Researcher: The target is a DUF1484 family protein from Cupriavidus: MTTIDEMTNECLQQVRAGIDGVLVLLDHESERSEGCFSALCLLGMVKAQLDGLLAERERMLQRLVGVTGQSSSHHSAGNLA

The starting binder is an antibody Fv, with its heavy chain (HC) and light chain (LC) each numbered sequentially: VH: QVQLQESGPGLVKPSETLSLTCTVSGFGFDTILIHWVRQAPGKGLEWLGVIDDDGNPDYNTPFTSRLTISVDTSKNQFSLKLSSVTAADTAVYYCARQEGLALAHWGQGTLVTVSS VL: EIVLTQSPDFQSVTPKEKVTITCRASQSVFFILHWYQQKPDQSPKLLIKHATDLMSGIPSRFSGSGSGTDFTLTINSLEAEDAATYYCQQLYSKPYTFGQGTKLEIK

Co-folded model of the target and the binder:
Amino acid sequence: MTTIDEMTNECLQQVRAGIDGVLVLLDHESERSEGCFSALCLLGMVKAQLDGLLAERERMLQRLVGVTGQSSSHHSAGNLA
Amino acid sequence: QVQLQESGPGLVKPSETLSLTCTVSGFGFDTILIHWVRQAPGKGLEWLGVIDDDGNPDYNTPFTSRLTISVDTSKNQFSLKLSSVTAADTAVYYCARQEGLALAHWGQGTLVTVSS
Amino acid sequence: EIVLTQSPDFQSVTPKEKVTITCRASQSVFFILHWYQQKPDQSPKLLIKHATDLMSGIPSRFSGSGSGTDFTLTINSLEAEDAATYYCQQLYSKPYTFGQGTKLEIK
Repeated sequence: MTTIDEMTNECLQQVRAGIDGVLVLLDHESERSEGCFSALCLLGMVKAQLDGLLAERERMLQRLVGVTGQSSSHHSAGNLA
Repeated sequence: QVQLQESGPGLVKPSETLSLTCTVSGFGFDTILIHWVRQAPGKGLEWLGVIDDDGNPDYNTPFTSRLTISVDTSKNQFSLKLSSVTAADTAVYYCARQEGLALAHWGQGTLVTVSS
Repeated sequence: EIVLTQSPDFQSVTPKEKVTITCRASQSVFFILHWYQQKPDQSPKLLIKHATDLMSGIPSRFSGSGSGTDFTLTINSLEAEDAATYYCQQLYSKPYTFGQGTKLEIK
């Protein structure tokens, strides 16, 4: 049972995982290759921005679920930071 | 499983040469990049230099005139020599193996005291 | 030479509290910034590779963030065994450099 939001999240996680895989390969090759080192730095910055956007998207989705008030307001004692 | 072990004399007299060996084992068939890092008692980590298994070293700027890092790949042994030592060279000396762009494997370190 | 400046130099903390340590680079190191933990009389241990990537076997209470010049190591719920000195390191440009270290003690 998958909603459009769940399908989107799965796709974004696959994109993240693909980028992570390429970063691992570039990390190993960067010991000897200035081209691989440059690609690693650029792709790593892209990955950092993607991670930030995914974290912001998750915070926004959690606020929307909490604001809809489908049931009585609820919080967990460990829900900090 | 990568293992590194430093060895050498624990006491060196001022003005003499400090000489250490790092023996590396437990790795596959890959290029080896070995870093040397030291830590004076109660102080932070100081990067000294790096060498690959082809014997091409790079040194931290303050050490270029006194430091020699070398390798014997037939024995997987990396050596550090620091000439004209003073009390300021008293430290724990570490070797570390680079994996990708990080120092993932460290030896236990060996204390070298420079004292008359 | 790229100077890494950590803050704070020292912090005494209560267990279960959140701890934040910062590392500021004098110029961009992109994400080639690593965090190490060193307990007394032990070798440094790599905690976080490339600013954010937690090494295998490291507890999930540790996390890293940042890129470019500003980096943060976070311990979300401090445990007694986390008392140690923490170092950032850049391997972007030679000479490679470490931050001056941040010592954490448990109250």

How does it sit?

Modeller: Every structure and outcome here is computed, with nothing measured in a lab. The Fv lies against a helical surface. On the polar side, target Asp27 forms a salt bridge with LC Lys49 and hydrogen bonds with LC His50 and the HC Leu101 backbone. Target Glu31 meets HC Leu33 and the HC Gly100 backbone, while target Arg32 hydrogen-bonds to HC Thr31. On the nonpolar side, HC Leu101 and LC Phe30, Phe31 and Tyr92 cover target Phe37, Leu40, Cys41, Gly44 and Met45.

Researcher: With the start as the running best, does HC G100Y/LC Y92L hurt binding?

Modeller: Yes, it hurts predicted binding. HC Gly100 hydrogen-bonds to target Glu31 through its backbone, and LC Tyr92 rests on target Phe37 and Cys41. The mutant has no reliable placement, so crowding at the first site and lost ring packing at the second are both possible.

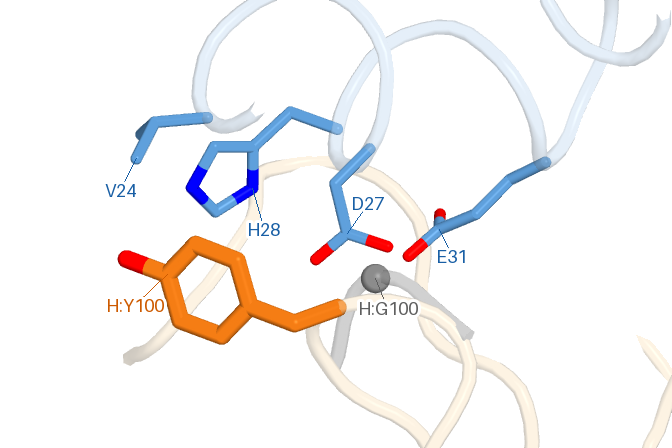
HC G100Y is overlaid on the earlier pose, with the old side chain gray, the new one orange, and target Val24, Asp27, His28 and Glu31 blue. The close-ups each come from a single predicted structure, whose polar contacts are dashed; a bond that most other predictions lack is treated as absent in the text.

Researcher: How does LC I32D affect the favourability of binding?

Modeller: It goes down in the prediction. LC Ile32 only grazes target Cys41, and the aspartate's contacts are uncertain. A charge beside the nonpolar patch is probably costly to shield from water.

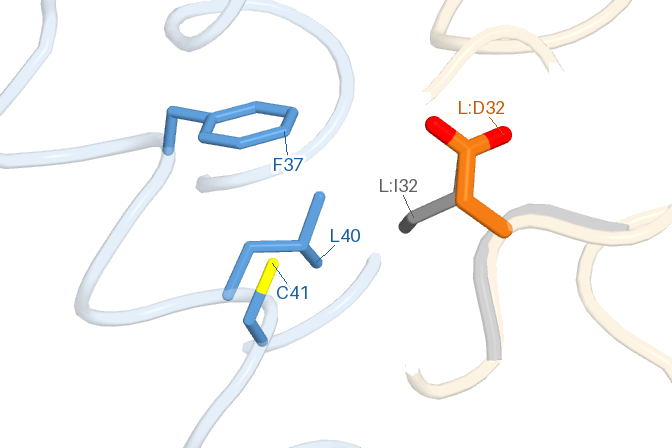
LC I32D is overlaid on the earlier pose near target Phe37, Leu40 and Cys41.

Researcher: Describe how LC K49E binds compared with the running best.

Modeller: It is predicted to bind more weakly. LC Lys49, a framework residue, pairs with target Asp27. No dependable pose emerges, but glutamate would presumably turn that attraction into repulsion.

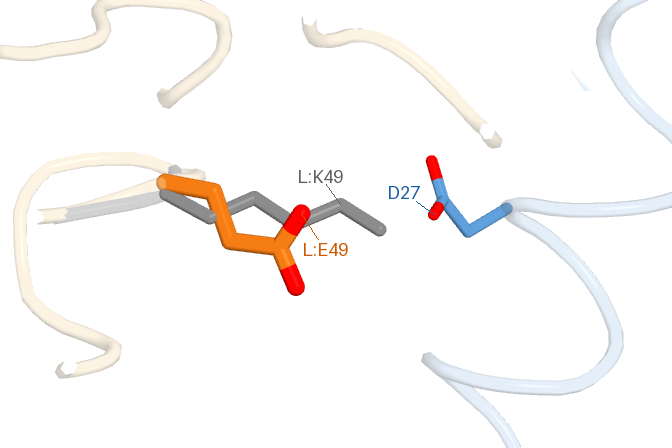
LC K49E is overlaid on the earlier pose beside target Asp27.

Researcher: Is HC G100Q/LC F30H harmful or helpful to the complex?

Modeller: Harmful, as modelled, and the docking is uncertain. Glutamine may disturb the HC Gly100 backbone bond to target Glu31, while histidine is more polar than LC Phe30, which covers target Cys41 and Met45. Either could be responsible.

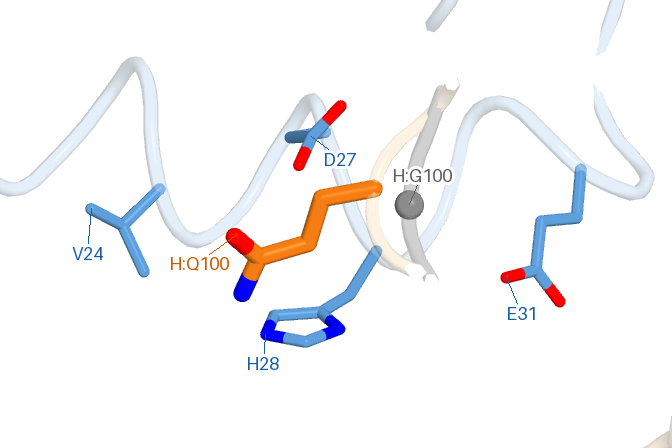
HC G100Q is overlaid on the earlier pose near target Asp27, His28 and Glu31.

Researcher: What would you expect from HC G100D?

Modeller: Expect weaker binding, likely. The mutant cannot be placed reliably, but this edit isolates the glycine that bonds to target Glu31. A side chain may fit poorly there, and an acidic one could also repel target Asp27 and Glu31.

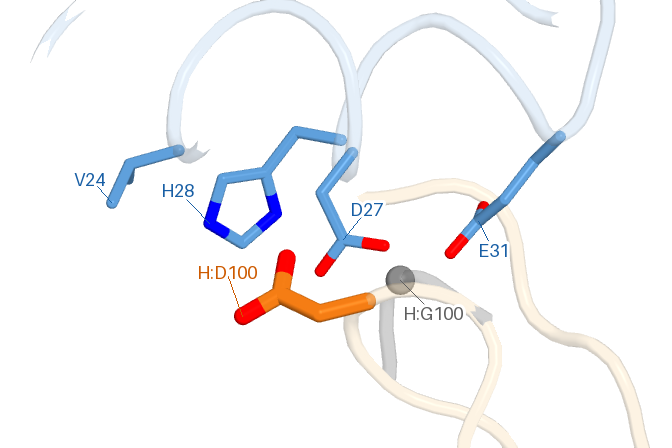
HC G100D is overlaid on the earlier pose near target Asp27, His28 and Glu31.

Researcher: Does LC Y92N hurt binding?

Modeller: Yes, computed binding weakens. Tyrosine offers target Phe37 and Cys41 a broad ring. The new contacts are unresolved, though a small polar amide seems a poor substitute for that surface.

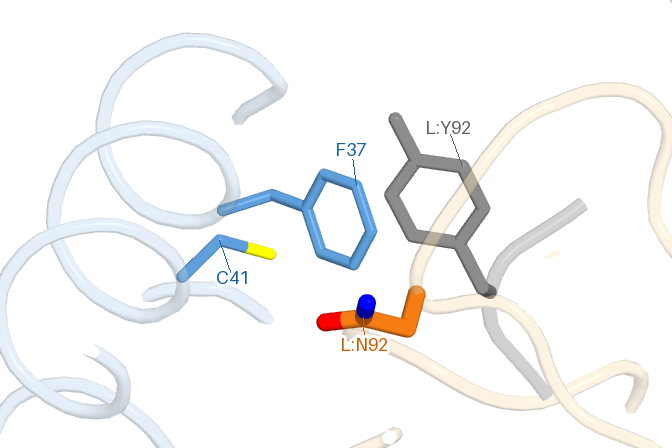
LC Y92N is shown with target Phe37 and Cys41.

Researcher: How is the favourability of binding affected by LC F31V?

Modeller: It is predicted to fall. LC Phe31 lies against target Leu40 and Gly44. Valine stays nonpolar but may be too short, a tentative reading without a trustworthy pose.

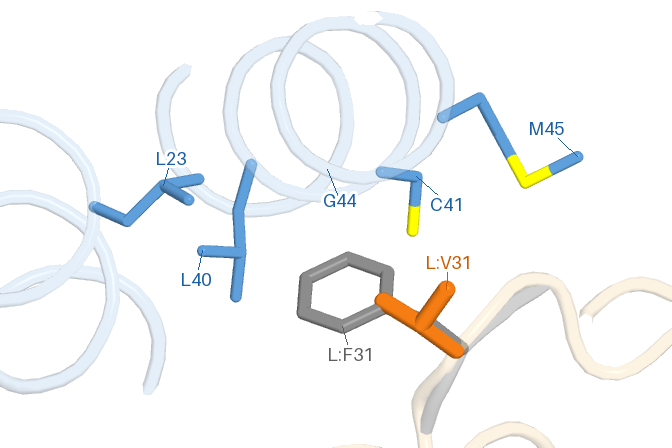
LC F31V is overlaid on the earlier pose near target Leu40, Cys41 and Gly44.

Researcher: How does HC L101S/LC Y92I compare with the running best?

Modeller: It binds more weakly in the prediction. HC Leu101 touches target Ser30, Phe37 and Leu40, and LC Tyr92 also covers that phenylalanine. Both edits could thin this packing, but the new arrangement is unclear and their effects cannot be separated.

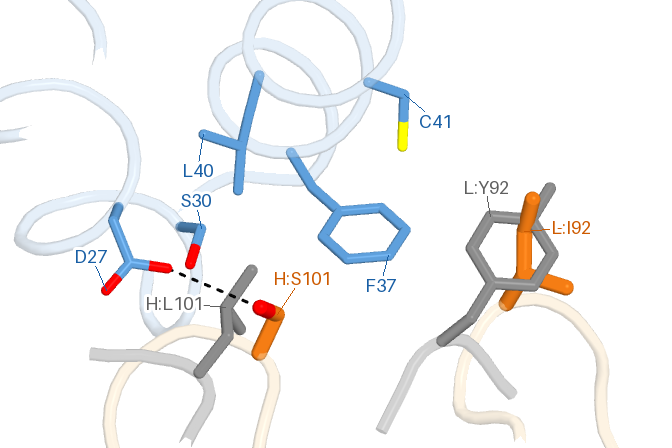
HC L101S/LC Y92I is shown with target Ser30, Phe37, Leu40 and Cys41.

Researcher: Is HC E99K harmful or helpful?

Modeller: Harmful to predicted binding. HC Glu99 only brushes target Asp27 and Glu31, and lysine might seem a better neighbour for those acids. Yet the mutant finds no convincing placement, and the contacts do not explain why.

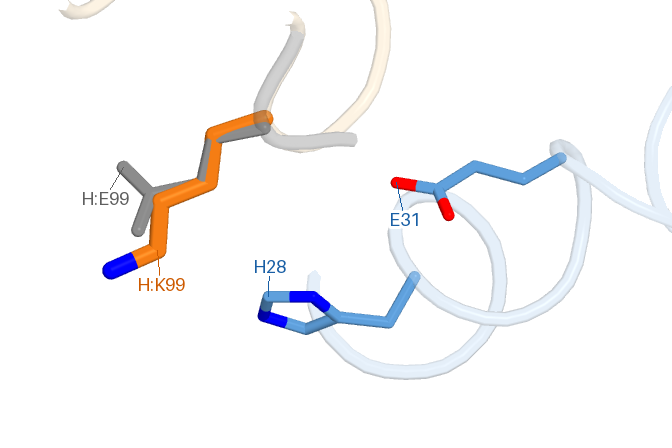
HC E99K is overlaid on the earlier pose near target His28 and Glu31.

Researcher: What would you expect if LC H50F were applied?

Modeller: Expect weaker binding, probably. LC His50 both leans on and hydrogen-bonds to target Asp27. The new pose is doubtful, but phenylalanine keeps a ring while lacking the nitrogens for that bond, which may account for the loss.

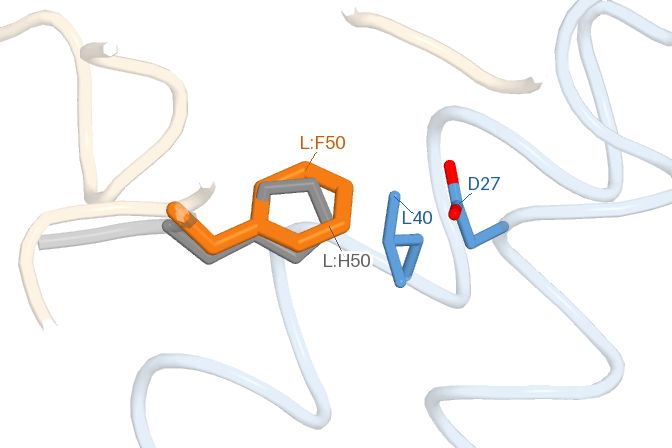
LC H50F is shown with target Asp27 and Leu40.

Researcher: Does LC I32L/H50K hurt binding?

Modeller: Yes, modelled binding suffers, with no settled pose. Leucine reshapes a marginal contact with target Cys41, and lysine replaces the histidine bonded to target Asp27. A complementary charge apparently is not enough in this pairing, though either edit could be at fault.

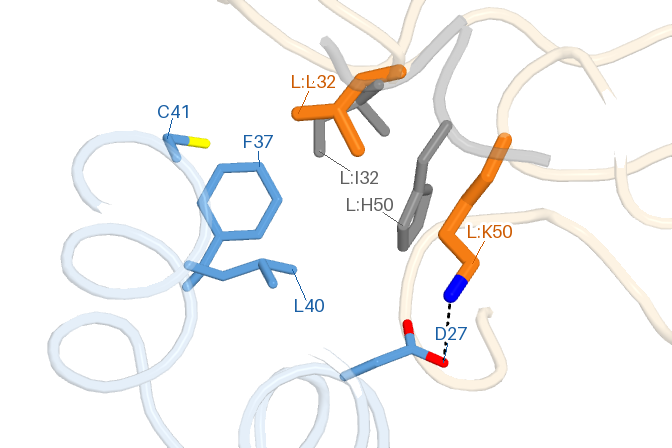
LC I32L/H50K is shown with target Asp27, Phe37, Leu40 and Cys41.

Researcher: What does LC F31N do to the favourability of binding?

Modeller: It lowers it, by prediction. Asparagine's position is uncertain, but its amide probably suits target Leu40 and Gly44 less well than the nonpolar ring does. The start remains the running best.

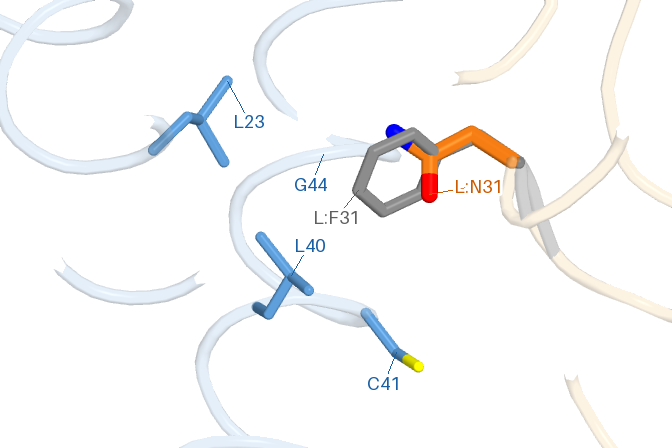
LC F31N is overlaid on the earlier pose near target Leu40, Cys41 and Gly44.

Researcher: Describe how HC L101Y/LC L91F binds compared with the running best.

Modeller: It is predicted to bind more tightly. HC Tyr101 keeps the backbone bond to target Asp27 and the packing against Ser30, Phe37 and Leu40. It adds a hydrogen bond to the target Ser30 backbone and contact with Glu31. LC Phe91, like the leucine before it, only skims target Phe37, while LC Ile32 now meets target Leu40. The tyrosine changes more contacts, but neither edit is isolated. Both enter the running best.

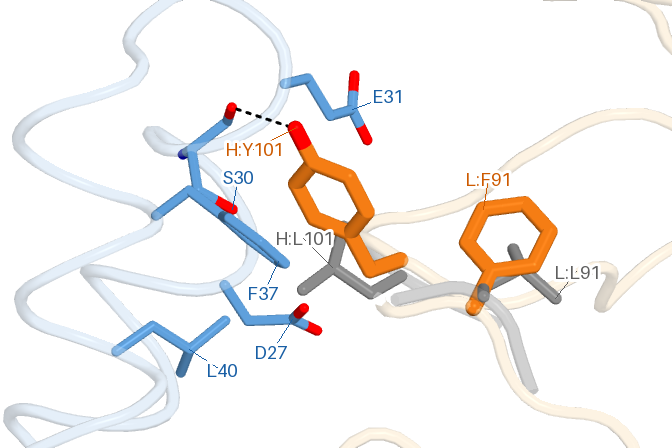
HC L101Y/LC L91F is shown with target Asp27, Ser30, Glu31, Phe37 and Leu40.

Researcher: Is LC F31Y/Y92H harmful or helpful?

Modeller: Very harmful, as computed. In the running best, LC Phe31 covers target Leu40, Cys41 and Gly44, and LC Tyr92 covers target Phe37 and Cys41. The mutant has no credible docking. Both replacements are more polar, which may suit this patch badly, and neither is kept.

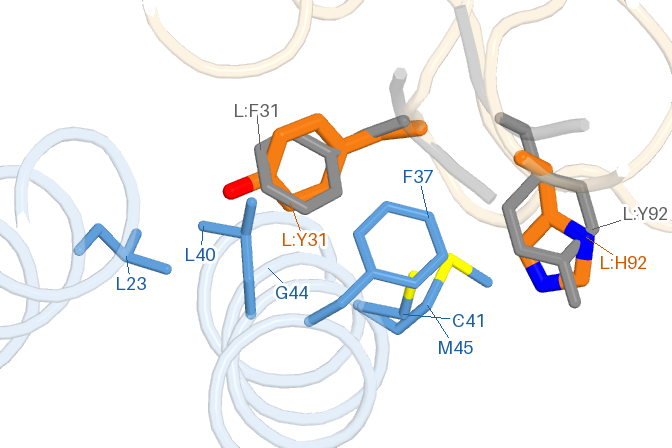
LC F31Y/Y92H is shown with target Phe37, Leu40, Cys41 and Gly44.

Researcher: What would you expect from LC F31I?

Modeller: Expect much stronger binding, and it becomes the running best. Isoleucine keeps the contact with target Gly44 but gives up Leu40 and Cys41, so contacts alone do not explain the gain. Glycine leaves a shallow spot on a helix, and isoleucine may fit it better than a bulky ring while reaching further than valine. The valine mutant has a different background, however.

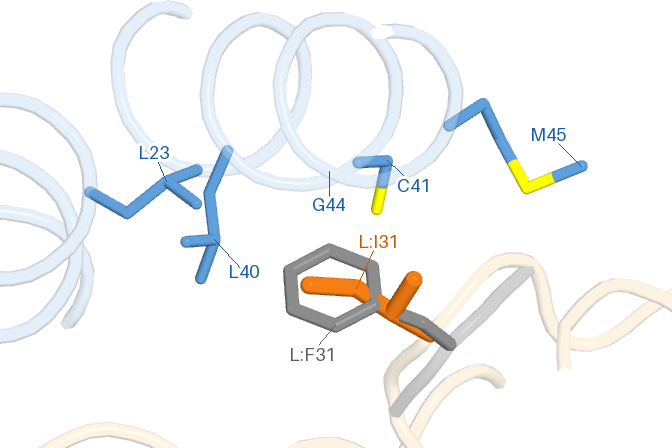
LC F31I is shown with target Leu40, Cys41, Gly44 and Met45.

Researcher: Does HC Y101T hurt binding?

Modeller: No, it helps predicted binding and is carried forward. Threonine loses tyrosine's contacts with target Ser30 but keeps the backbone bond to Asp27 and adds a side-chain hydrogen bond to that same acid. It also nestles against target Phe37 and Leu40, and HC Thr31 recovers its bond and packing with target Arg32, which the preceding design lacks. Having both a hydroxyl and a methyl group plausibly suits this boundary between polar and nonpolar surfaces.

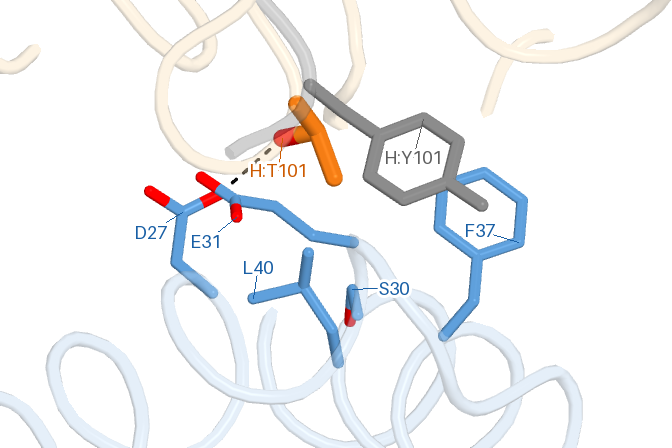
HC Y101T is shown with target Asp27, Ser30, Phe37 and Leu40.

Researcher: How does HC G100L/LC H50D affect the favourability of binding?

Modeller: It drops sharply in the prediction. HC Gly100 bonds to target Glu31, while LC His50 bonds to target Asp27 and now also touches Leu40. With no firm pose, I can only infer that leucine crowds the loop, that aspartate repels target Asp27, or both.

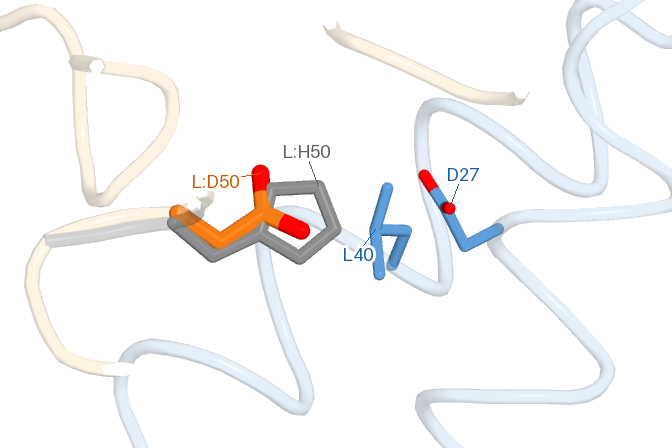
LC H50D is overlaid on the earlier pose near target Asp27 and Leu40.

Researcher: How does LC I31T bind compared with the running best?

Modeller: Far more weakly, as modelled. LC Ile31 sits against target Gly44, whereas threonine holds no consistent target contact. The binder shifts, HC Thr31 loses its hydrogen bond to target Arg32, and LC His50 leaves target Leu40. This suggests that the nonpolar contact helps position both chains.

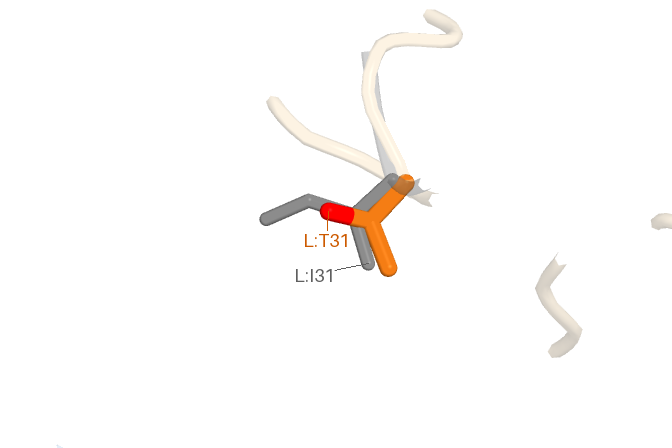
LC I31T is shown with the old binder overlaid on the new pose and no target residue close enough to draw.

Researcher: Which design is best overall?

Modeller: The one carrying HC L101T/LC F31I/LC L91F relative to the start. It is predicted to bind far better, with a confidently modelled interface: VH: QVQLQESGPGLVKPSETLSLTCTVSGFGFDTILIHWVRQAPGKGLEWLGVIDDDGNPDYNTPFTSRLTISVDTSKNQFSLKLSSVTAADTAVYYCARQEGTALAHWGQGTLVTVSS VL: EIVLTQSPDFQSVTPKEKVTITCRASQSVFIILHWYQQKPDQSPKLLIKHATDLMSGIPSRFSGSGSGTDFTLTINSLEAEDAATYYCQQFYSKPYTFGQGTKLEIK

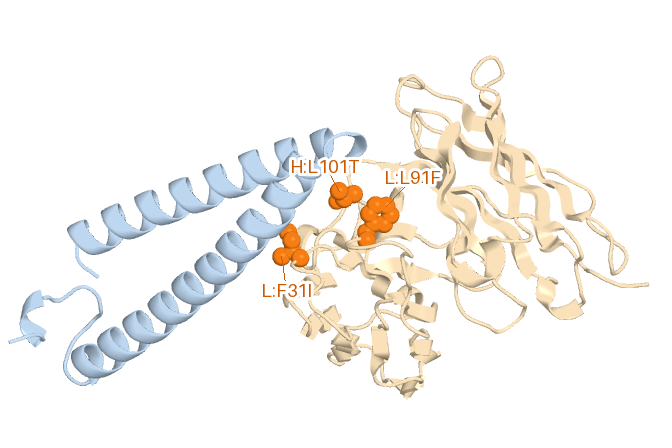
The final complex shows the target in pale blue and the binder in pale orange, with side chains that differ from the start as orange spheres.

Researcher: What does this target want from a binder?

Modeller: The predictions favour polar partners around target Asp27: a positive LC Lys49, a hydrogen-bonding LC His50, and HC Thr101, which also reaches the nonpolar patch. They favour glycine at HC 100, whose backbone bonds to target Glu31.

Along target Phe37 to Met45, they favour well-fitted hydrophobic surface, especially LC Ile31 against target Gly44, with a nonpolar LC Ile32 and an aromatic LC Tyr92 over target Phe37 and Cys41. LC Phe30 and Ser67 meet target Met45, and HC Thr31 and Leu33 meet target Arg32 and Glu31, but their individual worth is unknown, as is that of LC Phe91.

The predictions disfavour acids at LC 32 or 49, lysine at HC 99, phenylalanine at LC 50, and small or polar replacements at LC 31 and 92. Added side chains at HC 100 also look best avoided, though only aspartate is assessed alone.